Designing a Minibinder against Retinoic Acid Receptor Responder Protein 2

A histidine on a strand, with hydrophobic side chains and a charged loop for neighbours, marks the site studied here on retinoic acid receptor responder protein 2 from the fish group Clupeocephala. The binder is a helical protein of 88 residues. All structures and binding outcomes described here are computed predictions, not measurements.

Target sequence: MPVFLLFMLVSAGLFLDSSEAQEDLSKLSENHRKGVEMAVEQINSHQTIKSVFLFFRSLDKSEIDGGFGVSYPFHHFNLKATRCPKGTKDPNPTKCAFRNDRPLIDCGICYKIYNGEIQNEPKPYIHCIHKPQLTQDLLNTRIDHCKKMSYTNGSPSLLAAIKP

Starting binder sequence: QSAKEKVKEALEKGESDEKIAKLLFEYIEEYLKENGEYREKGLIEEAKKSEESMKEFFEEFLEEFEELSNNPETREELKEEIEMVANL

Modelled complex:
């Protein structure tokens, strides 16, 4: 793709995203909302970050059915920086103006649900990067992590093959 | 003139904090895109060199900008952004 065409597409996409893309976190399902909150907590755990990031929009949602009350949601979404400092009570897009002078954060998450509850084992997969750094290969890798998570939970012979 | 050179020139000339911040953001966008492209193409050594160069540049930038800047809020915002880019 020529550099000029790529530049024009990025510019057009940015304007469209700014005008149409914001979604309300409260409209996500409970499990998708909890997953987004895990990613937000991970981002805000950096002590040098002093401003709140909020959910901006979903790009894709899917789920692998594991049977027997088990599922593996996958969620691809963006976070956006706001002007609110960390510690702001009940931060939301009404109280906290989004900034347009910072890159979006692009996240892909996958986790196990059993009996309606997010499990800590296997460890949830959370991958967040600056959106300009995102590539198609990374998108595919995120999905592959979720597929592998759903397949590996029943293979004791794999563990026996590991030798010190 | 590369984005990195524009930032260095703006620091040397004593440009406003606002202009320097804008130029740094342009460098960050270019760095992020380049790093992603190296990794997409499997050019891991080039990606690592790019990451090391970025971290070295940020260290130099912070030393100079902290001494030159007259706006503490801008200094803290840029420091936060730099640390996030370097660690995310």
């Amino acid at each position: 793709m020529p550099v000029f065409l790529l530049f024009m597409l990025v510019s057009a996409g940015l304007f469209l995203d700014s005008s149409e893309a914001q979604e309300d976190l409260s409209k996500l399902s409970e499990n998708h909302r909890k997953g987004v909150e895990m990613a937000v907590e991970q981002i805000n755990s950096h002590q040098t970050i002093k401003s709140v990031f909020l959910f901006f929009r979903s790009l894709d949602k899917s789920e692998i059915d594991g049977g027997f009350g088990v599922s593996y949601p996958f969620h691809h979404f963006n976070l956006k920086a706001t002007r609110c400092p960390k510690g702001t009570k009940d931060p939301n897009p009404t109280k906290c103006a989004f900034r347009n002078d910072r890159p979006l954060i692009d996240c892909g998450i996958c986790y196990k649900i059993y009996n309606g509850e997010i499990q800590n084992e296997p460890k949830p997969y959370i991958h967040c990067i600056h959106k300009p750094q995102l590539t198609q290969d990374l998108l595919n890798t995120r999905i592959d992590h979720c597929k592998k998570m759903s397949y590996t939970n029943g293979s004791p012979s794999l563990l026996a093959a590991i030798k010190p | 003139q590369s984005a990195k050179e524009k930032v260095k020139e703006a620091l040397e000339k004593g440009e406003s904090d606002e202009k320097i911040a804008k130029l740094l953001f342009e460098y960050i966008e270019e760095y992020l895109k380049e790093n992603g492209e190296y990794r997409e193409k499997g050019l891991i050594e080039e990606a690592k060199k790019s990451e090391e160069s970025m971290k070295e540049f940020f260290e130099e930038f912070l030393e100079e900008f902290e001494e030159l800047s007259n706006n503490p809020e801008t200094r803290e915002e840029l420091k936060e952004e730099i640390e996030m880019v370097a660690n995310l």

The binder meets the target mainly through its second and fourth helices. The second runs from the loop bearing target R102 and P103, past H130, to P132, Q133 and T135. The fourth offers acidic side chains to target R99 and R102, and the end of the chain rests among target I43, I49, F53, I105 and H130. Each step edits the parent sequence, meaning the best design so far, and is compared with it. Positions named in edits always belong to the binder.

The first step changes F to H at position 25, in the second helix, where the phenylalanine lies against target D101, R102 and P103. The variant is expected to be a much stronger binder and becomes the parent sequence. The histidine only grazes target D101, but the fourth helix engages differently: binder E80 trades backbone hydrogen bonds to target K50 and S51 for a salt bridge with target R102, and binder E77 gains a backbone hydrogen bond to that arginine. Removing the bulky phenyl ring may let the acidic residues settle around R102.

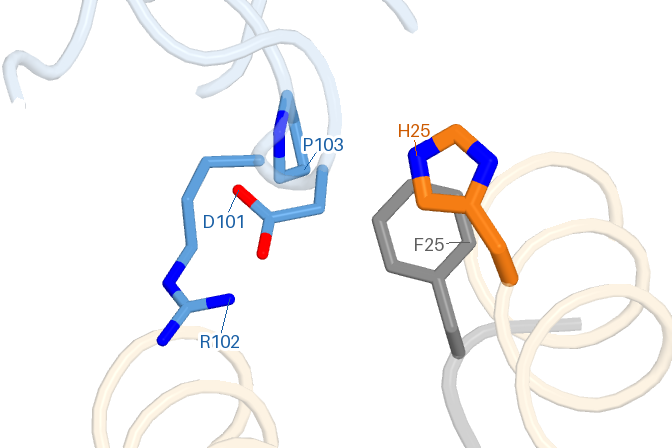
F to H at position 25 beside target D101, R102 and P103, with the old side chain gray, the new one orange and target residues blue. Only one of the repeated predictions is pictured each time, with dashes for its possible hydrogen bonds; a bond that most other predictions lack is treated as absent in the text.

The second step combines L to E at position 32, K to F at 33, E to K at 80 and V to F at 85. The leucine sits against target P103, H130, P132 and Q133, the lysine against P132, and the valine at the edge of H130, while the glutamate touches K50 and pairs with R102. A much weaker binder is expected, and no reliable complex emerges. Burying a charge at 32 and placing a lysine near target R102 are both plausible causes.

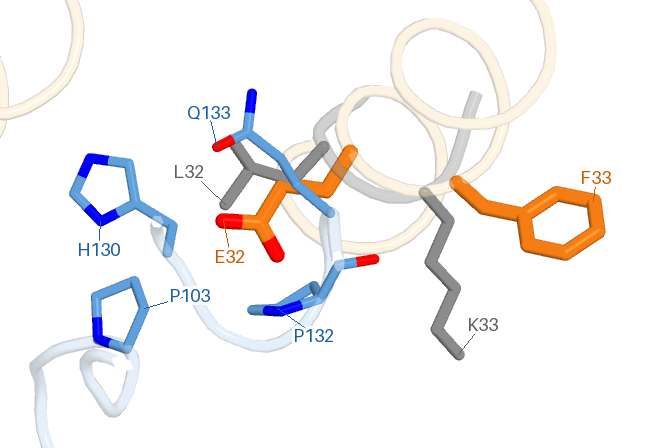
L to E at 32 and K to F at 33, overlaid on the parent pose near target P103, H130, P132 and Q133.

The third step changes L to A at position 88, the terminal residue, which contacts target H46 and H130. This is expected to give a much weaker binder. Its placement on the target becomes uncertain, probably because a methyl group cannot cover the surface that leucine does.

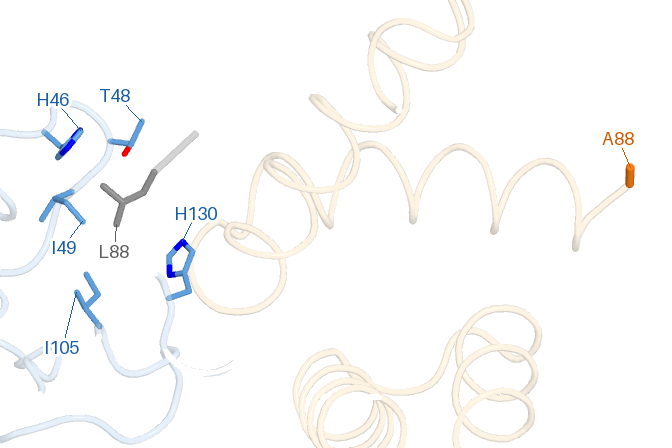
L to A at 88, overlaid on the parent pose near target H46, I49, I105 and H130.

The fourth step changes E to Y at position 29, where the second helix touches target P132. The result is expected to be a stronger binder, and it becomes the parent sequence. The tyrosine reaches target P103 as well as P132, and binder H25 moves against target D101. Proline rings make good partners for an aromatic face, which likely explains the gain.

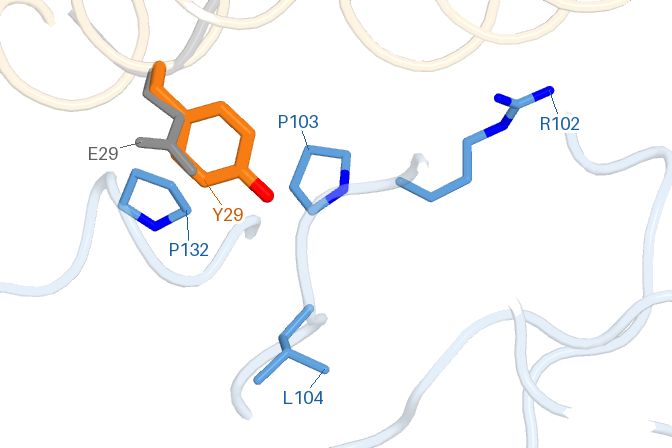
E to Y at 29 with target R102, P103 and P132.

The fifth step changes L to F at position 32, lodged among target P103, H130, P132 and Q133. The variant is expected to be a far weaker binder and finds no dependable pose. Since both side chains are hydrophobic, the likely problem is fit, with a rigid ring too large for this space.

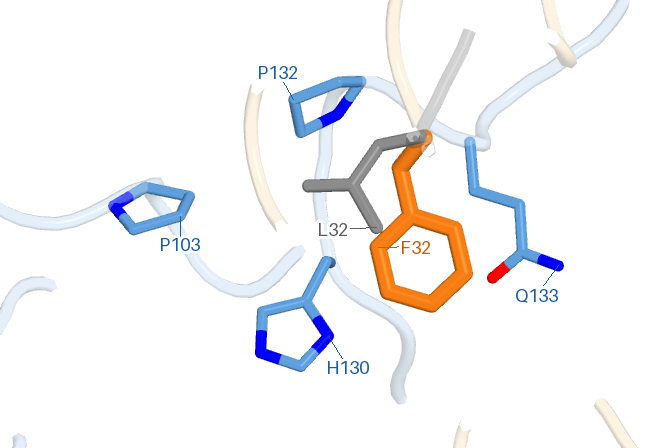
L to F at 32 among target P103, H130, P132 and Q133.

The sixth step changes E to S at position 40, in the second helix. The glutamate hydrogen bonds to target T135 and lies against target D137, another acid. A stronger binder is expected, and the edit is carried forward. Serine keeps the hydrogen bond and the contact with T135 while withdrawing from D137, so relief of charge repulsion is the probable benefit.

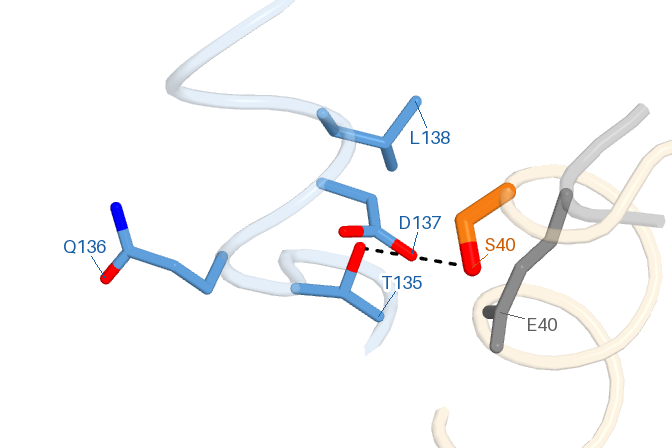
E to S at 40 beside target T135 and D137.

The seventh step joins A to N at position 21, E to V at 26, N to F at 35 and L to E at 78. The residues at 21 and 78 touch target F7, the latter only lightly, the glutamate touches L14, and the asparagine hydrogen bonds to Q133. Together these edits are expected to make a much weaker binder, with no trustworthy docking. Phenylalanine cannot keep the bond to Q133, but the charge introduced at 78 could equally be responsible.

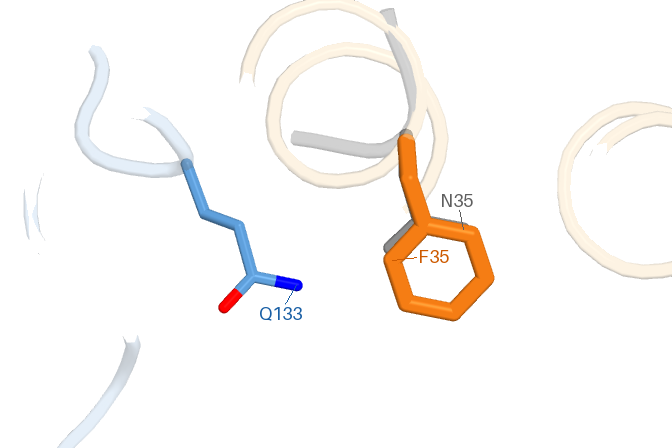
N to F at 35, overlaid on the parent pose beside target Q133.

The eighth step makes E to Q at position 18, E to M at 37, E to Q at 81 and N to Q at 87. The glutamates respectively contact target L6 and F7, brush T135, and form a salt bridge with R102. The asparagine touches target T48 and makes a backbone hydrogen bond with H46. The expectation is a much weaker binder. Binder Q18 moves to target V10 and M37 stays peripheral, while Q81 and Q87 keep their packing but lose the salt bridge and hydrogen bond. Those polar losses may be the cause, though neither is tested alone.

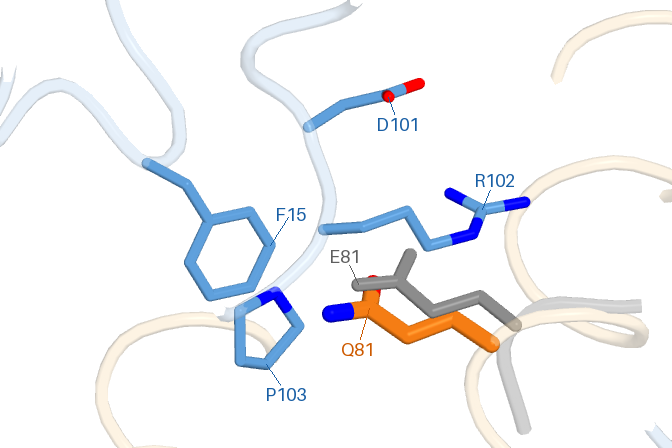
E to Q at 81 near target D101, R102 and P103.

The ninth step changes M to F at position 84, in the fourth helix, where methionine lies against target I49, F53, R102 and H130. On this parent sequence, the edit is expected to yield a much weaker binder. The ring keeps I49, F53 and H130 and exchanges R102 for I105, while binder L88 gains target I129. These contacts look reasonable and do not explain the decline.

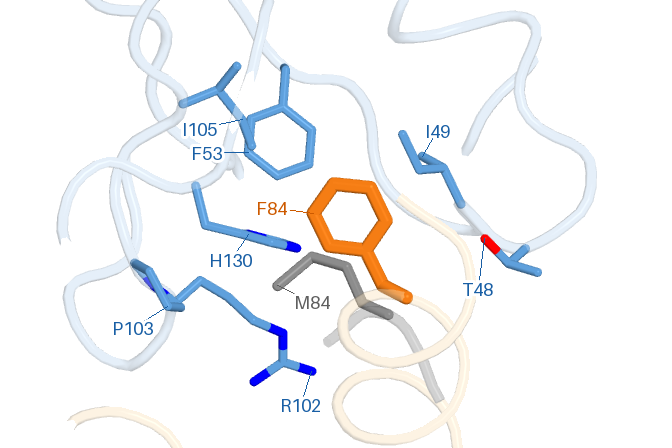
M to F at 84 among target I49, F53, R102, I105 and H130.

The tenth step brings together E to K at position 18, Y to R at 29, S to G at 40 and L to I at 88. The old residues contact, in turn, target L6 and F7, P132, T135, and H46 and H130. The variant is expected to be a far weaker binder, and its pose is unresolved. It gives up the ring at 29 and the hydroxyl at 40 and reshapes the terminal side chain, any of which might matter.

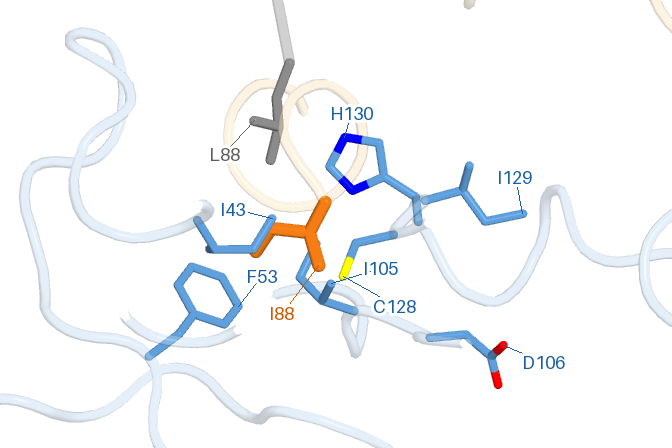
L to I at 88, overlaid on the parent pose near target I43, F53, I105 and H130.

The eleventh step makes E to K at position 26, E to D at both 80 and 81, and M to Q at 84. Binder E26 touches target L14, the other glutamates pair with target R102, and the methionine rests on target I49, F53, R102 and H130. A much weaker binder is expected. The binder shifts, K26 finds no stable partner, and D81 retains its salt bridge while D80 does not. Binder Q84 hydrogen bonds to target H130, but a polar amide probably suits the neighbouring I49 and F53 poorly.

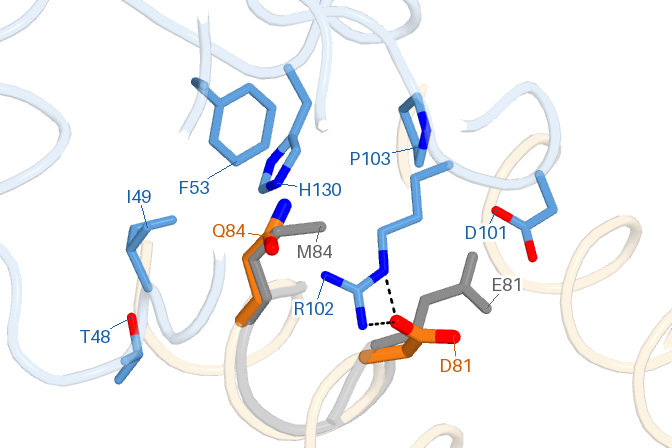
M to Q at 84 and E to D at 81 with target I49, F53, R102 and H130.

The twelfth step changes E to D at position 83, which just reaches target T48. The variant is expected to be about as strong a binder as the parent sequence, which is retained. Aspartate sits more closely against T48, but this edge contact seems to contribute little.

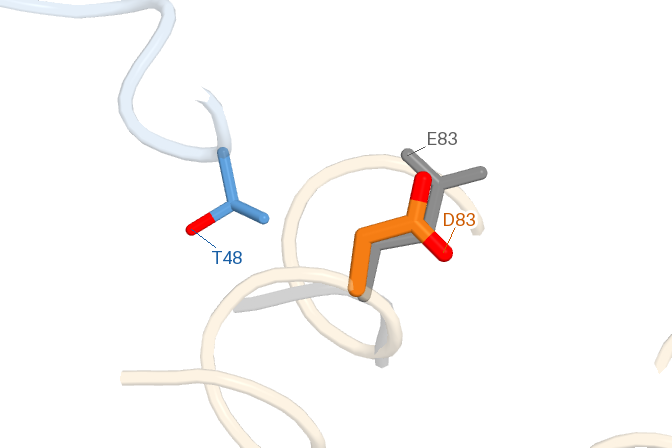
E to D at 83 beside target T48.

The thirteenth step changes H to M at position 25, where the histidine now hydrogen bonds to target S11 and touches F15. A binder of similar strength is expected, so the edit is not adopted. The pose moves, bringing methionine against target R102 and P103, while binder S40 loses its hydrogen bond to target T135 and binder E77 its backbone bond to R102. Gains and losses appear to cancel, and position 25 evidently need not be polar.

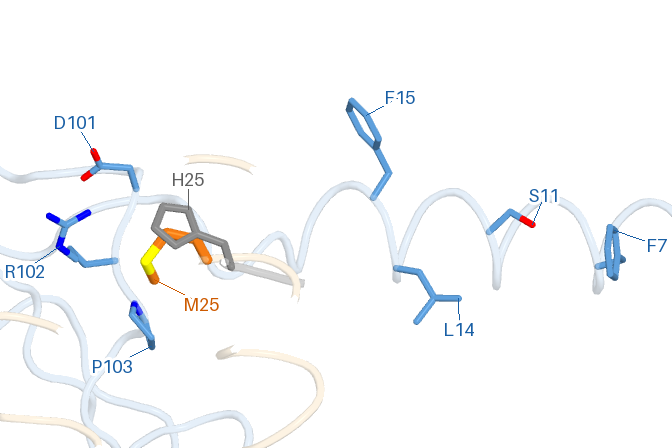
H to M at 25 with target S11, F15, R102 and P103.

The fourteenth step combines L to Q at position 32, G to A at 36, M to F at 84 and N to L at 87. The leucine and methionine flank target H130, the glycine skirts Q133 and T135, and the asparagine meets H46 and T48. This is expected to be a much weaker binder, and no convincing complex forms. Making position 32 polar may contribute, although the edit at 84 is already unfavourable alone on this parent sequence.

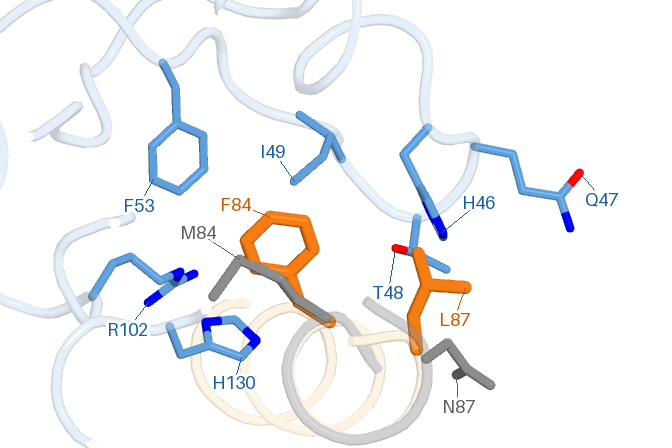
M to F at 84 and N to L at 87, overlaid on the parent pose near target H46, T48, I49, F53 and H130.

The fifteenth step makes E to W at position 18, E to Y at 26, K to Y at 33 and N to L at 35. The glutamates contact target L6, F7 and L14, the lysine grazes P132, and the asparagine bonds to Q133. The set is expected to produce a far weaker binder, without a settled position on the target. Crowding by the new rings or loss of the Q133 hydrogen bond could account for it.

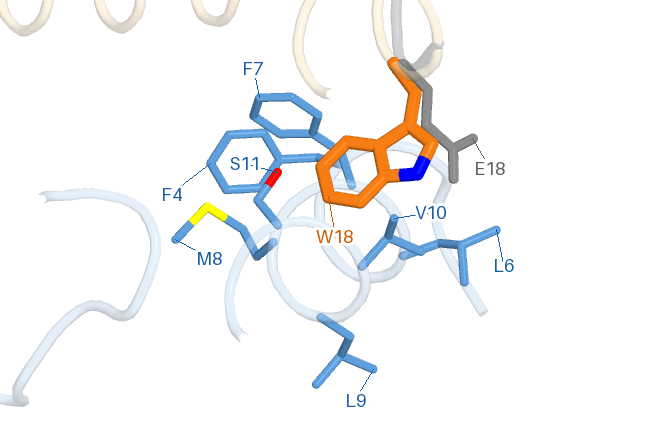
E to W at 18, overlaid on the parent pose near target L6, F7 and V10.

The sixteenth step joins Y to M at position 29, G to Q at 36, E to V at 80 and E to D at 83. The tyrosine lies on target P132, the glycine near Q133 and T135, binder E80 against target K50 and R102, and binder E83 near target T48. A much weaker binder is expected, and the docking is unreliable. Because the edit at 83 is neutral alone, suspicion falls on the lost ring, the lost salt bridge or the added bulk at 36.

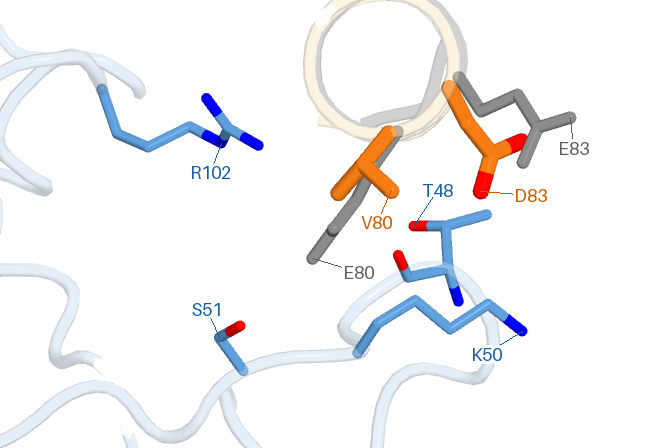
E to V at 80 and E to D at 83, overlaid on the parent pose near target T48, K50 and R102.

The seventeenth step changes V to Q at position 85, in the fourth helix, which has only a glancing contact with target H130. The variant is expected to be a much weaker binder, with no well-defined pose. So light a contact does not explain this, and the valine may instead support the binder's own packing.

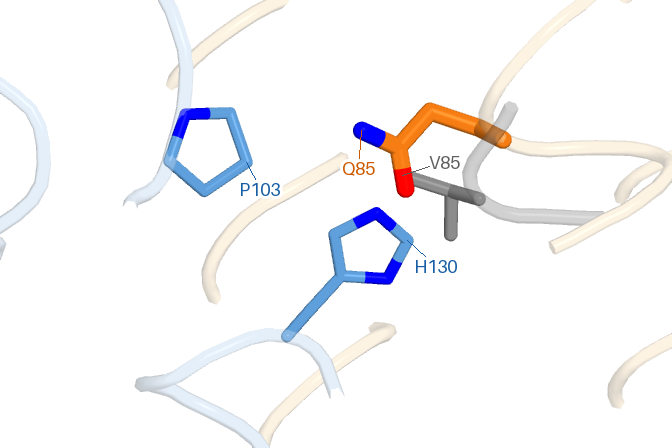
V to Q at 85, overlaid on the parent pose near target P103 and H130.

The eighteenth step combines H to M at position 25, E to D at 77, M to F at 84 and L to F at 88. The histidine contacts target S11 and F15, and the glutamate pairs with R99 and makes a backbone bond to R102. The methionine lies on target I49, F53, R102 and H130, and the leucine on H46 and H130. The combination is expected to be a stronger binder and becomes the parent sequence.

In the shifted pose, binder F88 spreads across target I43, H46, I105, C128, I129 and H130, beside binder F84 on target I49, F53, I105 and H130. Binder D77 pairs with both target R99 and R102, although binder E80 loses its salt bridge. Binder M25 meets target R102 and P103, and binder Y29 hydrogen bonds to the R102 backbone. The paired rings may fill the hydrophobic patch better, but no edit can take individual credit. Alone, the edit at 25 is neutral and that at 84 unfavourable, so their effects appear to depend on context.

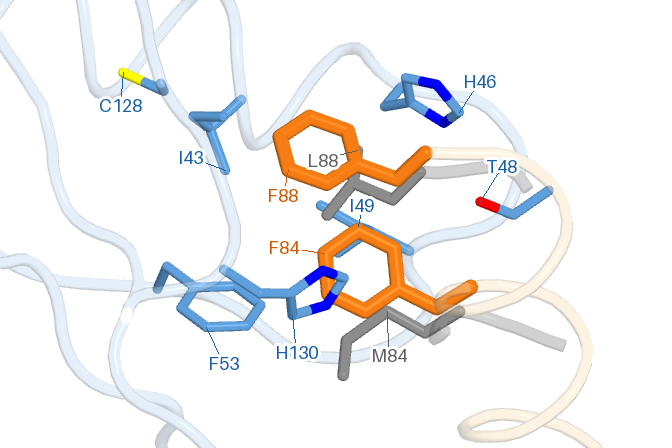
L to F at 88 and M to F at 84 with target I43, H46, I49, F53, C128 and H130.

This design is the best overall. It carries M25, Y29, S40, D77, F84 and F88, has a confidently modelled interface, and is expected to be a much stronger binder than the starting design.

Final binder sequence: QSAKEKVKEALEKGESDEKIAKLLMEYIYEYLKENGEYRSKGLIEEAKKSEESMKEFFEEFLEEFEELSNNPETREDLKEEIEFVANF

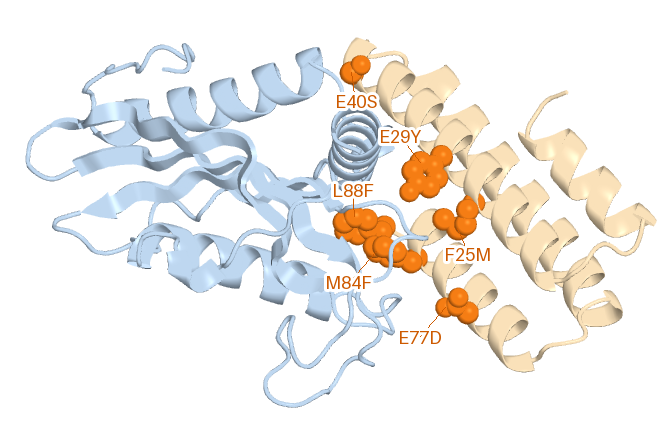
The whole final complex, with the target pale blue, the binder pale orange and side chains that differ from the start as orange spheres.

For this target, the predictions favour hydrophobic packing around H130, supported by acidic residues facing its arginines. On the binder's second helix, they favour leucine at 32, tyrosine at 29 against the target prolines, and histidine or methionine over phenylalanine at 25. Serine suits position 40, and asparagine at 35 preserves a hydrogen bond to target Q133. On the fourth helix, acids at 77 and 81 pair with target R99 and R102, and valine is worth keeping at 85. Positions 84 and 88 call for substantial nonpolar side chains, with phenylalanine at both favoured in the company of M25 and D77. The predictions argue against a phenyl ring at 32, a glutamate at 40 beside target D137, glutamine at 85, a small side chain at 88, and phenylalanine introduced at 84 on its own.